The site on B1 protein from Tenebrio molitor posed a problem of mixed chemistry. Its leucines lay on helices crowded with acidic side chains, so a binder had to cover nonpolar surface while leaving the nearby charges either paired or wet.

Target sequence: ITEEDLELLRQTSAECKTESGVSEDVIKRARKGDLEDDPKLKMQLLCIFKALEIVAESGEIEADTFKEKLTRVTNDDEESEKIVEKCTVTEDTPEDTAFEVTKCVLKDKPNFFGDLFV

Starting nanobody: EVQLLESGGGEVQPGGSLRLSCAASGFTISDYTMSWYRQAPGKQREWVSTILVTGTTIYAESVKGRFTISRDNAKNTLYLQMSSLRAEDTAVYYCARREYLSKSSSLFGYPPVWGQGTLVTVKP

Predicted structure:
Amino acid sequence: ITEEDLELLRQTSAECKTESGVSEDVIKRARKGDLEDDPKLKMQLLCIFKALEIVAESGEIEADTFKEKLTRVTNDDEESEKIVEKCTVTEDTPEDTAFEVTKCVLKDKPNFFGDLFV
Amino acid sequence: EVQLLESGGGEVQPGGSLRLSCAASGFTISDYTMSWYRQAPGKQREWVSTILVTGTTIYAESVKGRFTISRDNAKNTLYLQMSSLRAEDTAVYYCARREYLSKSSSLFGYPPVWGQGTLVTVKP
């Protein structure tokens, strides 16, 4: 992951926070892997997933895009494919989907950059 | 055919200023996220600055406050205004078009389309 990627993610996260209204304390805990069941955090994650093009406007996960973006971080196509297969789950709402996908990815990579999704 | 042609490099004293240009052809520059990178001898290519389709600009920490990225859509040209130059700024500077699944995306893109580079030398 590059300095450019991190700066762009930070810019996107800030714009998403304006729309979701998620608190800074919830975000700080999320970066450490502590994902509070907070509707505003779920909307934050969904906003980021849409910006990554991992979630379509319909709310569906774009599995090929998800794998591609995840591989930019893992540098391992096989690992990324396994994570996508395991973690591409659909919940009742797109924001719940984004939340559960994030939780799933963090289980495989507990020290994996939690701020990728926040 | 997509092409990016950098110019404006040269030799400059410490504390000096220089403006790099990147003439784009084969595409409309304002439709894409555009970046500058640099590569010093013996080092990996490093990110310098990016201008988003929206016009938002971001900078590597090493150049914040000293460099300004901009574009002139009428001339289809990207610029990097460099000031307060230091010896560590000596590098070949590359213009790049960022590649994403959509033109409006700015996150975790594909490998960029690169220019040929222009050399900047900051002399003691």

All structures and binding outcomes here were computed, and none was measured. Each trial mutated the parent, meaning the best design up to that point. Residues belong to the binder unless marked as the target's.

Trial 1 made R98K/L101S/Y110E in CDR3, where R98 had formed a salt bridge with target E4, and L101 and Y110 had rested against target E53 and E68, respectively. These mutations compromised predicted affinity. K98 kept the bridge, but the other two contacts went, as did hydrogen bonds from S35 and T50 to target E4. These losses may have added up.

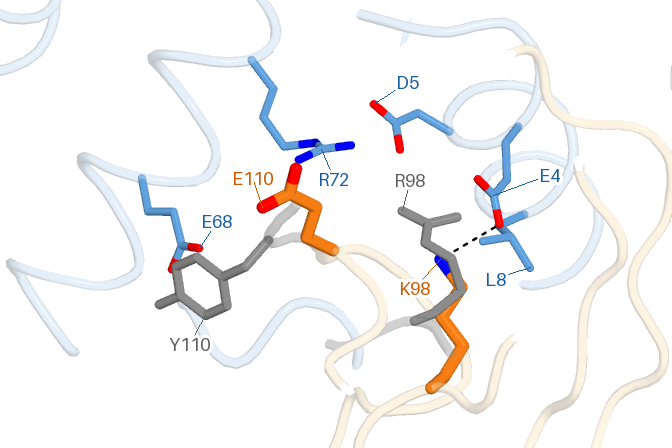
R98K and Y110E near target E4, E68 and R72, with old side chains gray, new ones orange and target residues blue. Each close-up shows one of several predicted models, with close polar atoms joined by dashes; the description keeps to bonds found in a majority of the models.

Trial 2 made D31S/T56N/Y110D. D31 in CDR1 had lacked a steady contact, T56 in CDR2 had grazed target Q11, and Y110 had met target E68. The modelled interaction weakened greatly. The binder could no longer be placed reliably, leaving no contacts to explain why.

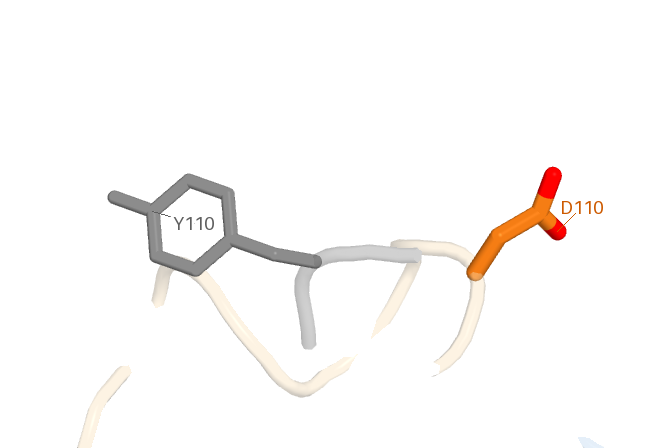
Y110D, with the parent laid onto the new pose and no target residue close enough to draw.

Trial 3 made T33F/V53P/L101S/Y110D. T33 in CDR1 and V53 in CDR2 had made no lasting contact, while L101 and Y110 had touched target E53 and E68. Predicted binding went sharply downward. No dependable pose emerged. Proline may have distorted CDR2, but its effect was not isolated.

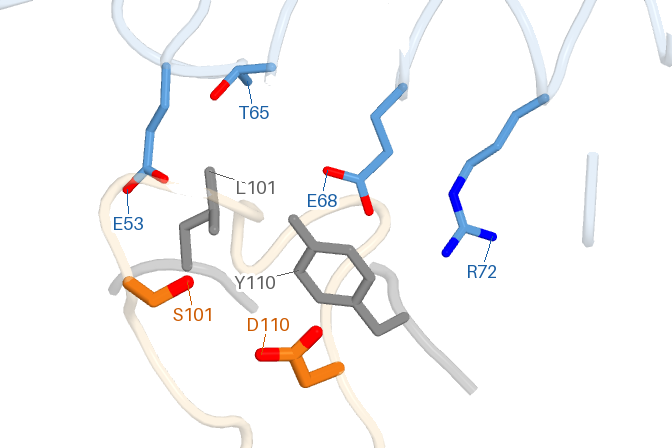
Y110D and L101S with target E53, T65, E68 and R72.

Trial 4 made L101Y/G109W/Y110W, replacing the same neighbours of target E53 and E68, plus a glycine whose backbone had hydrogen-bonded to target R72. Computed affinity was severely compromised. The pose became uncertain, perhaps because CDR3 could not accommodate so much aromatic bulk.

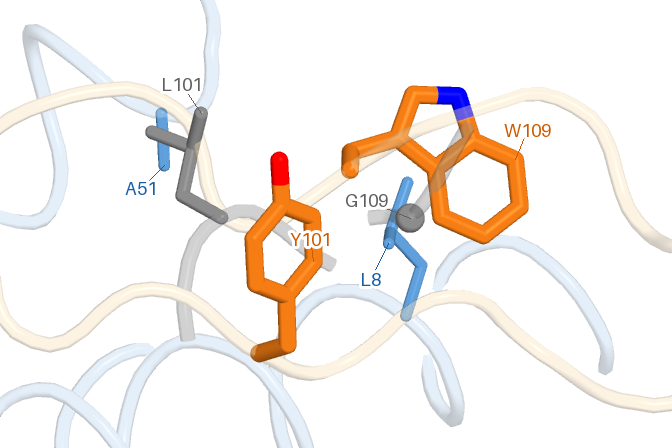
G109W and L101Y with target L8 and A51, the parent overlaid on the new pose.

Trial 5 made Y100H/L101T/Y110D in CDR3. Y100 had brushed target L8, and the others had lain against target E53 and E68. The predicted interaction persisted almost unaltered, and the parent stayed. None of the new residues held a steady contact, but S104 gained a hydrogen bond to the backbone of target L52, possibly offsetting the losses.

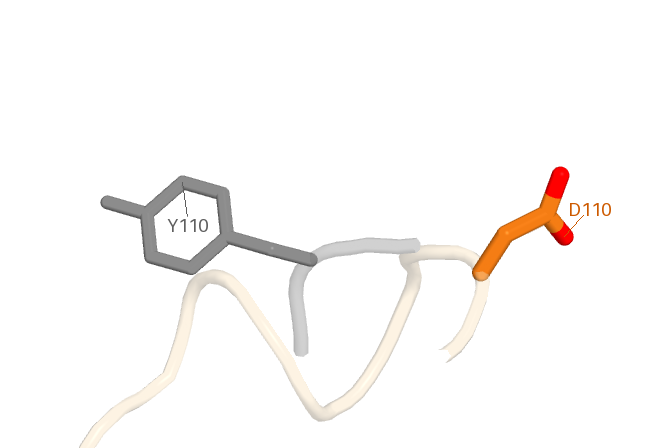
Y110D, with the parent overlaid and no target residue within drawing range.

Trial 6 made T56W/L101E/L107W. T56 had skimmed target Q11 and L101 had touched target E53. L107 in CDR3 had nestled among target L8, L9, T12, A51 and L52, its backbone bonded to target K69. Expected binding fell steeply. No reliable pose remained. Tryptophan may have overfilled the leucine's niche, and glutamate may have repelled target E53.

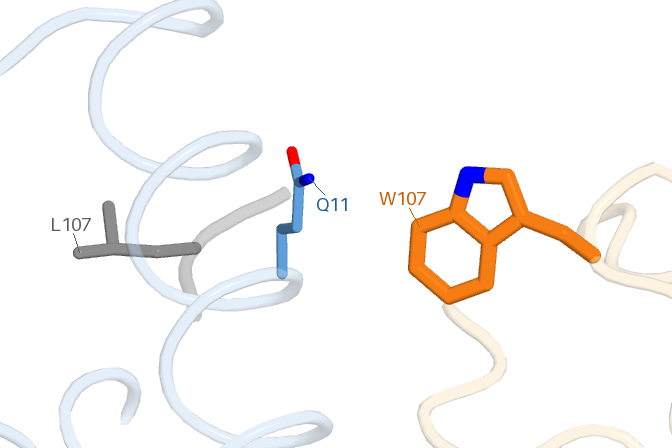
L107W and target Q11, with the parent overlaid.

Trial 7 made S102H/G109E/Y110W in CDR3. S102 had hydrogen-bonded to target E53 and G109 to target R72, while Y110 had met target E68. The mutations left predicted affinity badly compromised. Placement was unreliable, so the cause stayed open, although losing glycine's flexibility could have strained the loop.

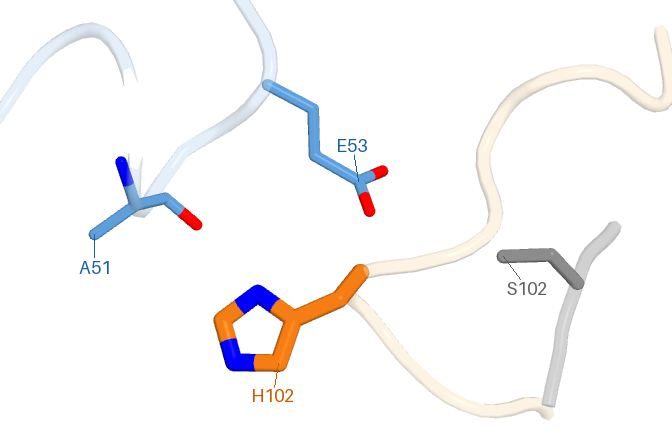
S102H and target A51 and E53, with the parent overlaid.

Trial 8 made R98K/L101S/P111D. R98 had paired with target E4 and L101 had touched target E53, whereas P111 in CDR3 had no steady partner. The modelled interaction held about level, and the parent was kept. In a shifted pose, K98 retained the bridge, while T56 and Y100 gained hydrogen bonds to target E15 and E53. These may have compensated for bonds lost by S35 and S102.

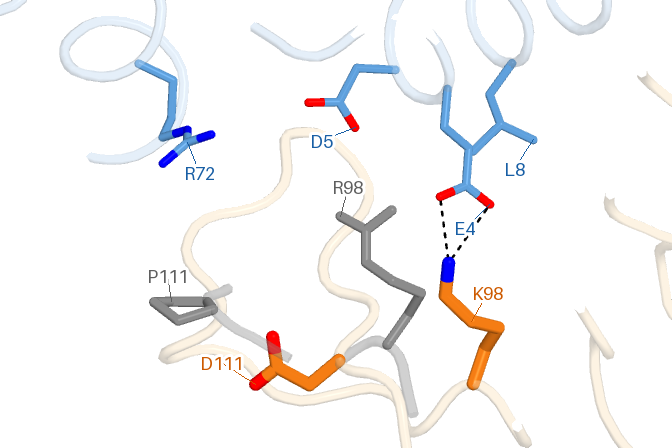
R98K and P111D with target E4, D5, L8 and R72.

Trial 9 made T50G/I58N/S106M. In CDR2, T50 had hydrogen-bonded to target E4 and I58 had covered target E7 and L8. S106 in CDR3 had grazed target L8 and T12. Predicted binding dropped far. No trustworthy pose was found, and stripping nonpolar cover from target L8 was one plausible cause.

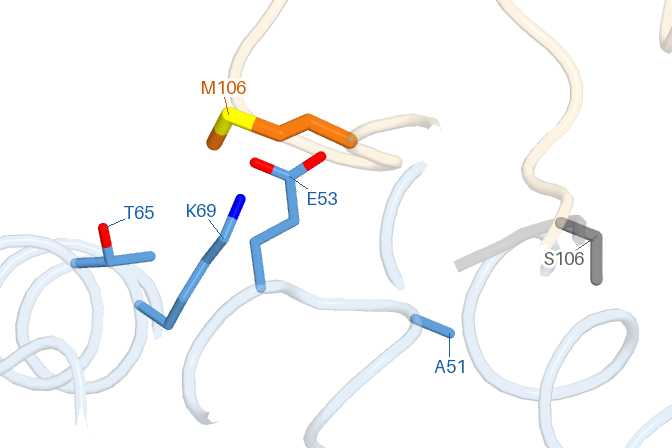
S106M and target A51, E53, T65 and K69, with the parent overlaid.

Trial 10 made T33Y/T56G/L101S. T33 had lacked a partner, T56 had brushed target Q11, and L101 had leaned on target E53. Computed affinity improved slightly, and this design became the parent. The pose shifted: Y33 settled against target L8, binder L52 met target Q11, and T54 hydrogen-bonded to target E15. These gains apparently outweighed the lost contact at position 101 and the bonds lost by S35, T50 and S102.

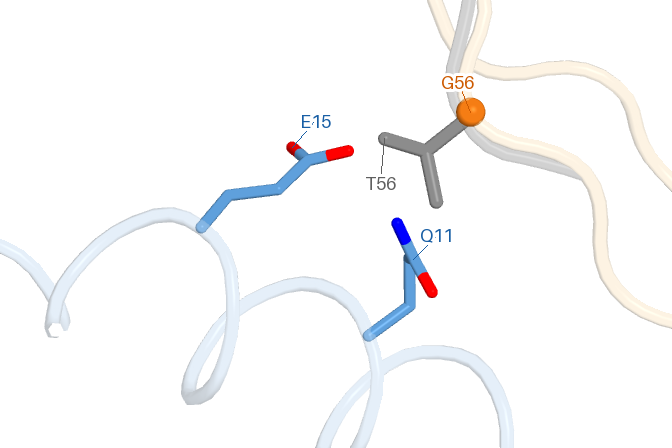
T56G and target Q11 and E15, with the earlier binder overlaid.

Trial 11 made Y33P/R98K/Y100G. Y33 had covered target L8, R98 had bridged to target E4, and Y100 had no steady contact. The predicted interaction remained much the same, so the parent stood. P33 gave up the contact and K98 kept the bridge. New hydrogen bonds from S104 to target K50 and E53 may have balanced the loss.

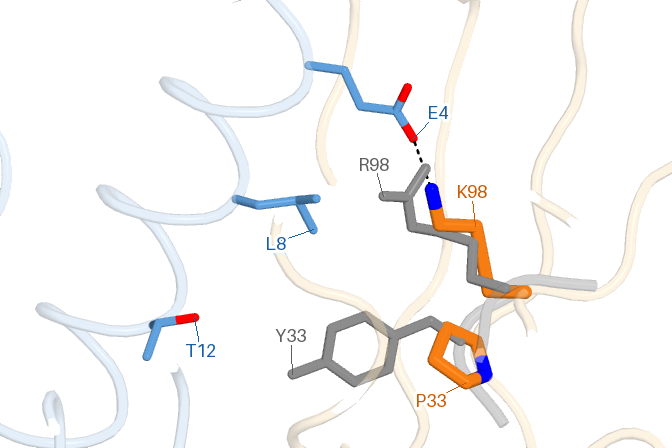
R98K and Y33P with target E4, L8 and T12.

Trial 12 made R98K/Y100G/Y110D. R98 had paired with target E4, and neither tyrosine had steadily touched the target in this parent. Predicted binding moved upward, and all three mutations were carried forward. K98 held its bridge, G100 grazed target E53, L107 gained contact with target A51, and D110 formed a salt bridge with target R72. That charge pair probably helped, but seemed to depend on context, since D110 had not formed it in trial 5.

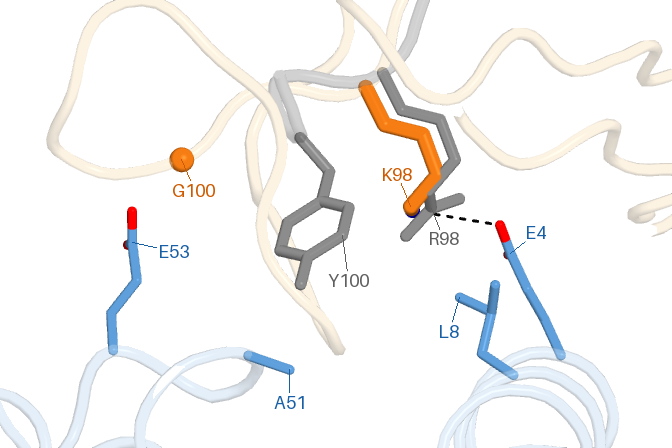
R98K and Y100G with target E4, L8, A51 and E53.

Trial 13 made I29V/V53P/T54K/P111N across all three CDRs. Only T54, in CDR2, had held a steady contact, hydrogen-bonding to target E15. The set compromised modelled affinity. K54 lay along target E15 and bridged to target E19, but L107 lost its contact with target A51 and its backbone bond to target K69. Altered loop geometry may have cost more than the bridge returned.

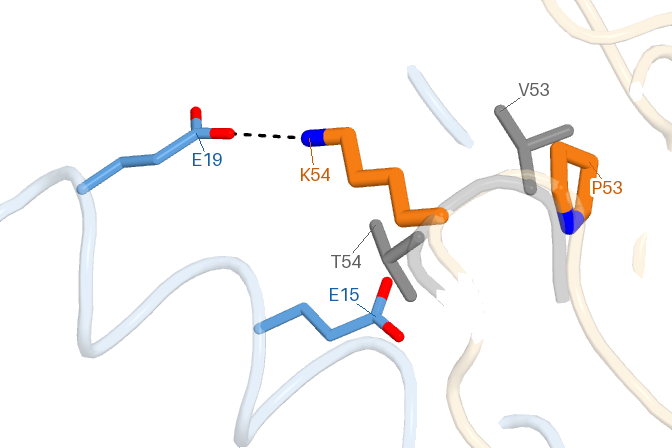
T54K and V53P with target E15 and E19.

Trial 14 made K98W/S106M/L107V/D110K. K98 and D110 had bridged to target E4 and R72, S106 had hydrogen-bonded to target E53 and K69, and L107 had sat among target L8, T12, A51 and L52. The computed interaction weakened. W98 and M106 lay against target E4 without pairing its charge, V107 stayed in the leucine patch, and K110 found no partner. Losing the salt bridges and serine's hydrogen bonds probably contributed.

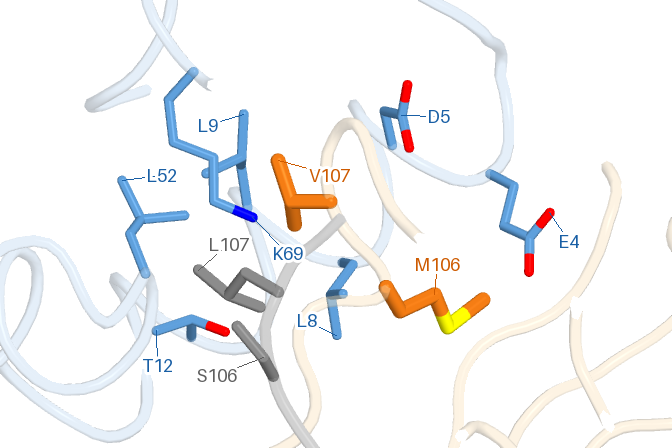
L107V and S106M with target E4, L8, L9, L52 and K69.

Trial 15 made I29V/T54K/E99S/P112D. T54 had bonded to target E15, while I29 in CDR1 and E99 and P112 in CDR3 had no steady contacts. Expected binding rose, making this the parent. K54 again lay along target E15 and bridged to target E19, and this time L107 kept its contacts while adding target L9. Lysine's long, positively tipped chain likely suited this acidic stretch, although the other mutations could have acted indirectly.

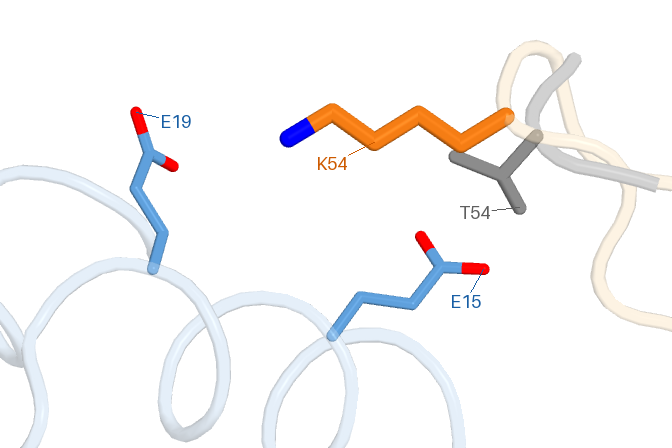
T54K with target E15 and E19.

Trial 16 made L52M/K98R/F108E. Binder L52 in CDR2 had touched target L8 and Q11, and K98 had paired with target E4. F108 in CDR3 had lain among target D5, L9, L52, K69 and R72. Predicted affinity was heavily compromised. The binder had no credible placement. Since arginine had served at position 98 before, a likelier cause was a carboxylate replacing the ring beside the target's leucines and D5.

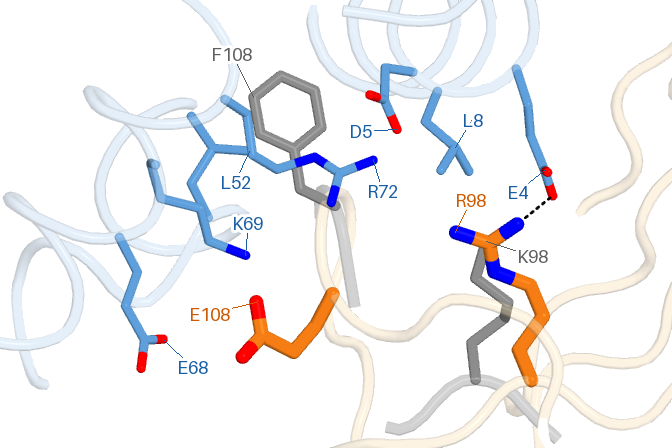
F108E and K98R with target E4, D5, L52, K69 and R72.

Trial 17 made D31S/S102G/P111N, at CDR1 and CDR3 positions that had no steady contact in the parent. The modelled interaction persisted essentially unaltered, and the parent was retained. The new residues also found no partners, which suggested that these positions tolerated such changes.

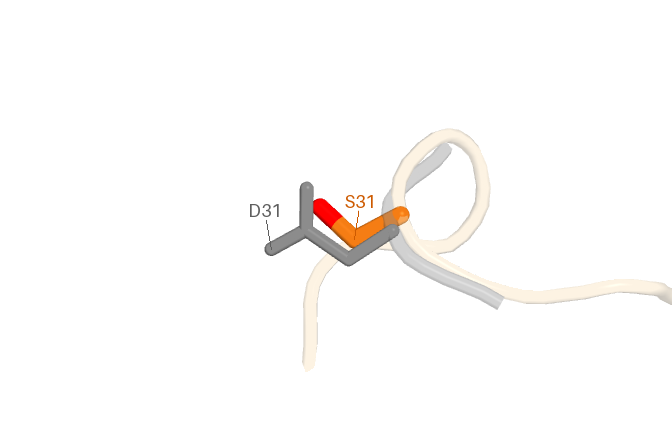
D31S, with no target residue near enough to draw.

The best design came from trial 15 and carried I29V/T33Y/T54K/T56G/R98K/E99S/Y100G/L101S/Y110D/P112D. It was predicted to bind far better than the starting nanobody, with moderate confidence in its modelled interface.

Final sequence: EVQLLESGGGEVQPGGSLRLSCAASGFTVSDYYMSWYRQAPGKQREWVSTILVKGGTIYAESVKGRFTISRDNAKNTLYLQMSSLRAEDTAVYYCARKSGSSKSSSLFGDPDVWGQGTLVTVKP

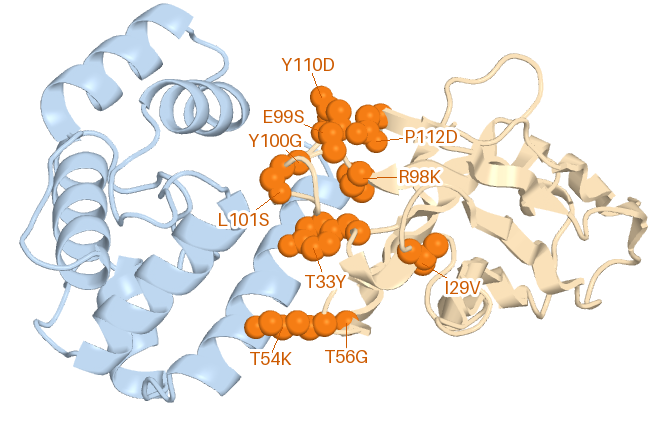
The whole final complex, with the target pale blue, the binder pale orange and side chains differing from the start as orange spheres.

Overall, the predictions favored a nonpolar core ringed by complementary charges. L107 and F108 supplied an aliphatic chain and an aromatic ring to the patch around target L8, L9 and L52, and their backbones bonded to target K69 and R72. Binder Y33, L52 and I58 added cover over target L8, while framework Y37, W47 and E61 held the region of target E3 and E4. Around this core, the favored arrangement had lysine or arginine at 98 for target E4, lysine at 54 for target E15 and E19, aspartate at 110 for target R72, and small polar serines at 101 and 106 beside target E53.

The predictions disfavored sets that put tryptophan at 107, charge at 108, larger residues at 109 or proline at 53, as well as those that removed the salt bridges or the contacts of T50 and I58. Because mutations always came in groups, each of these single-position preferences remained an inference.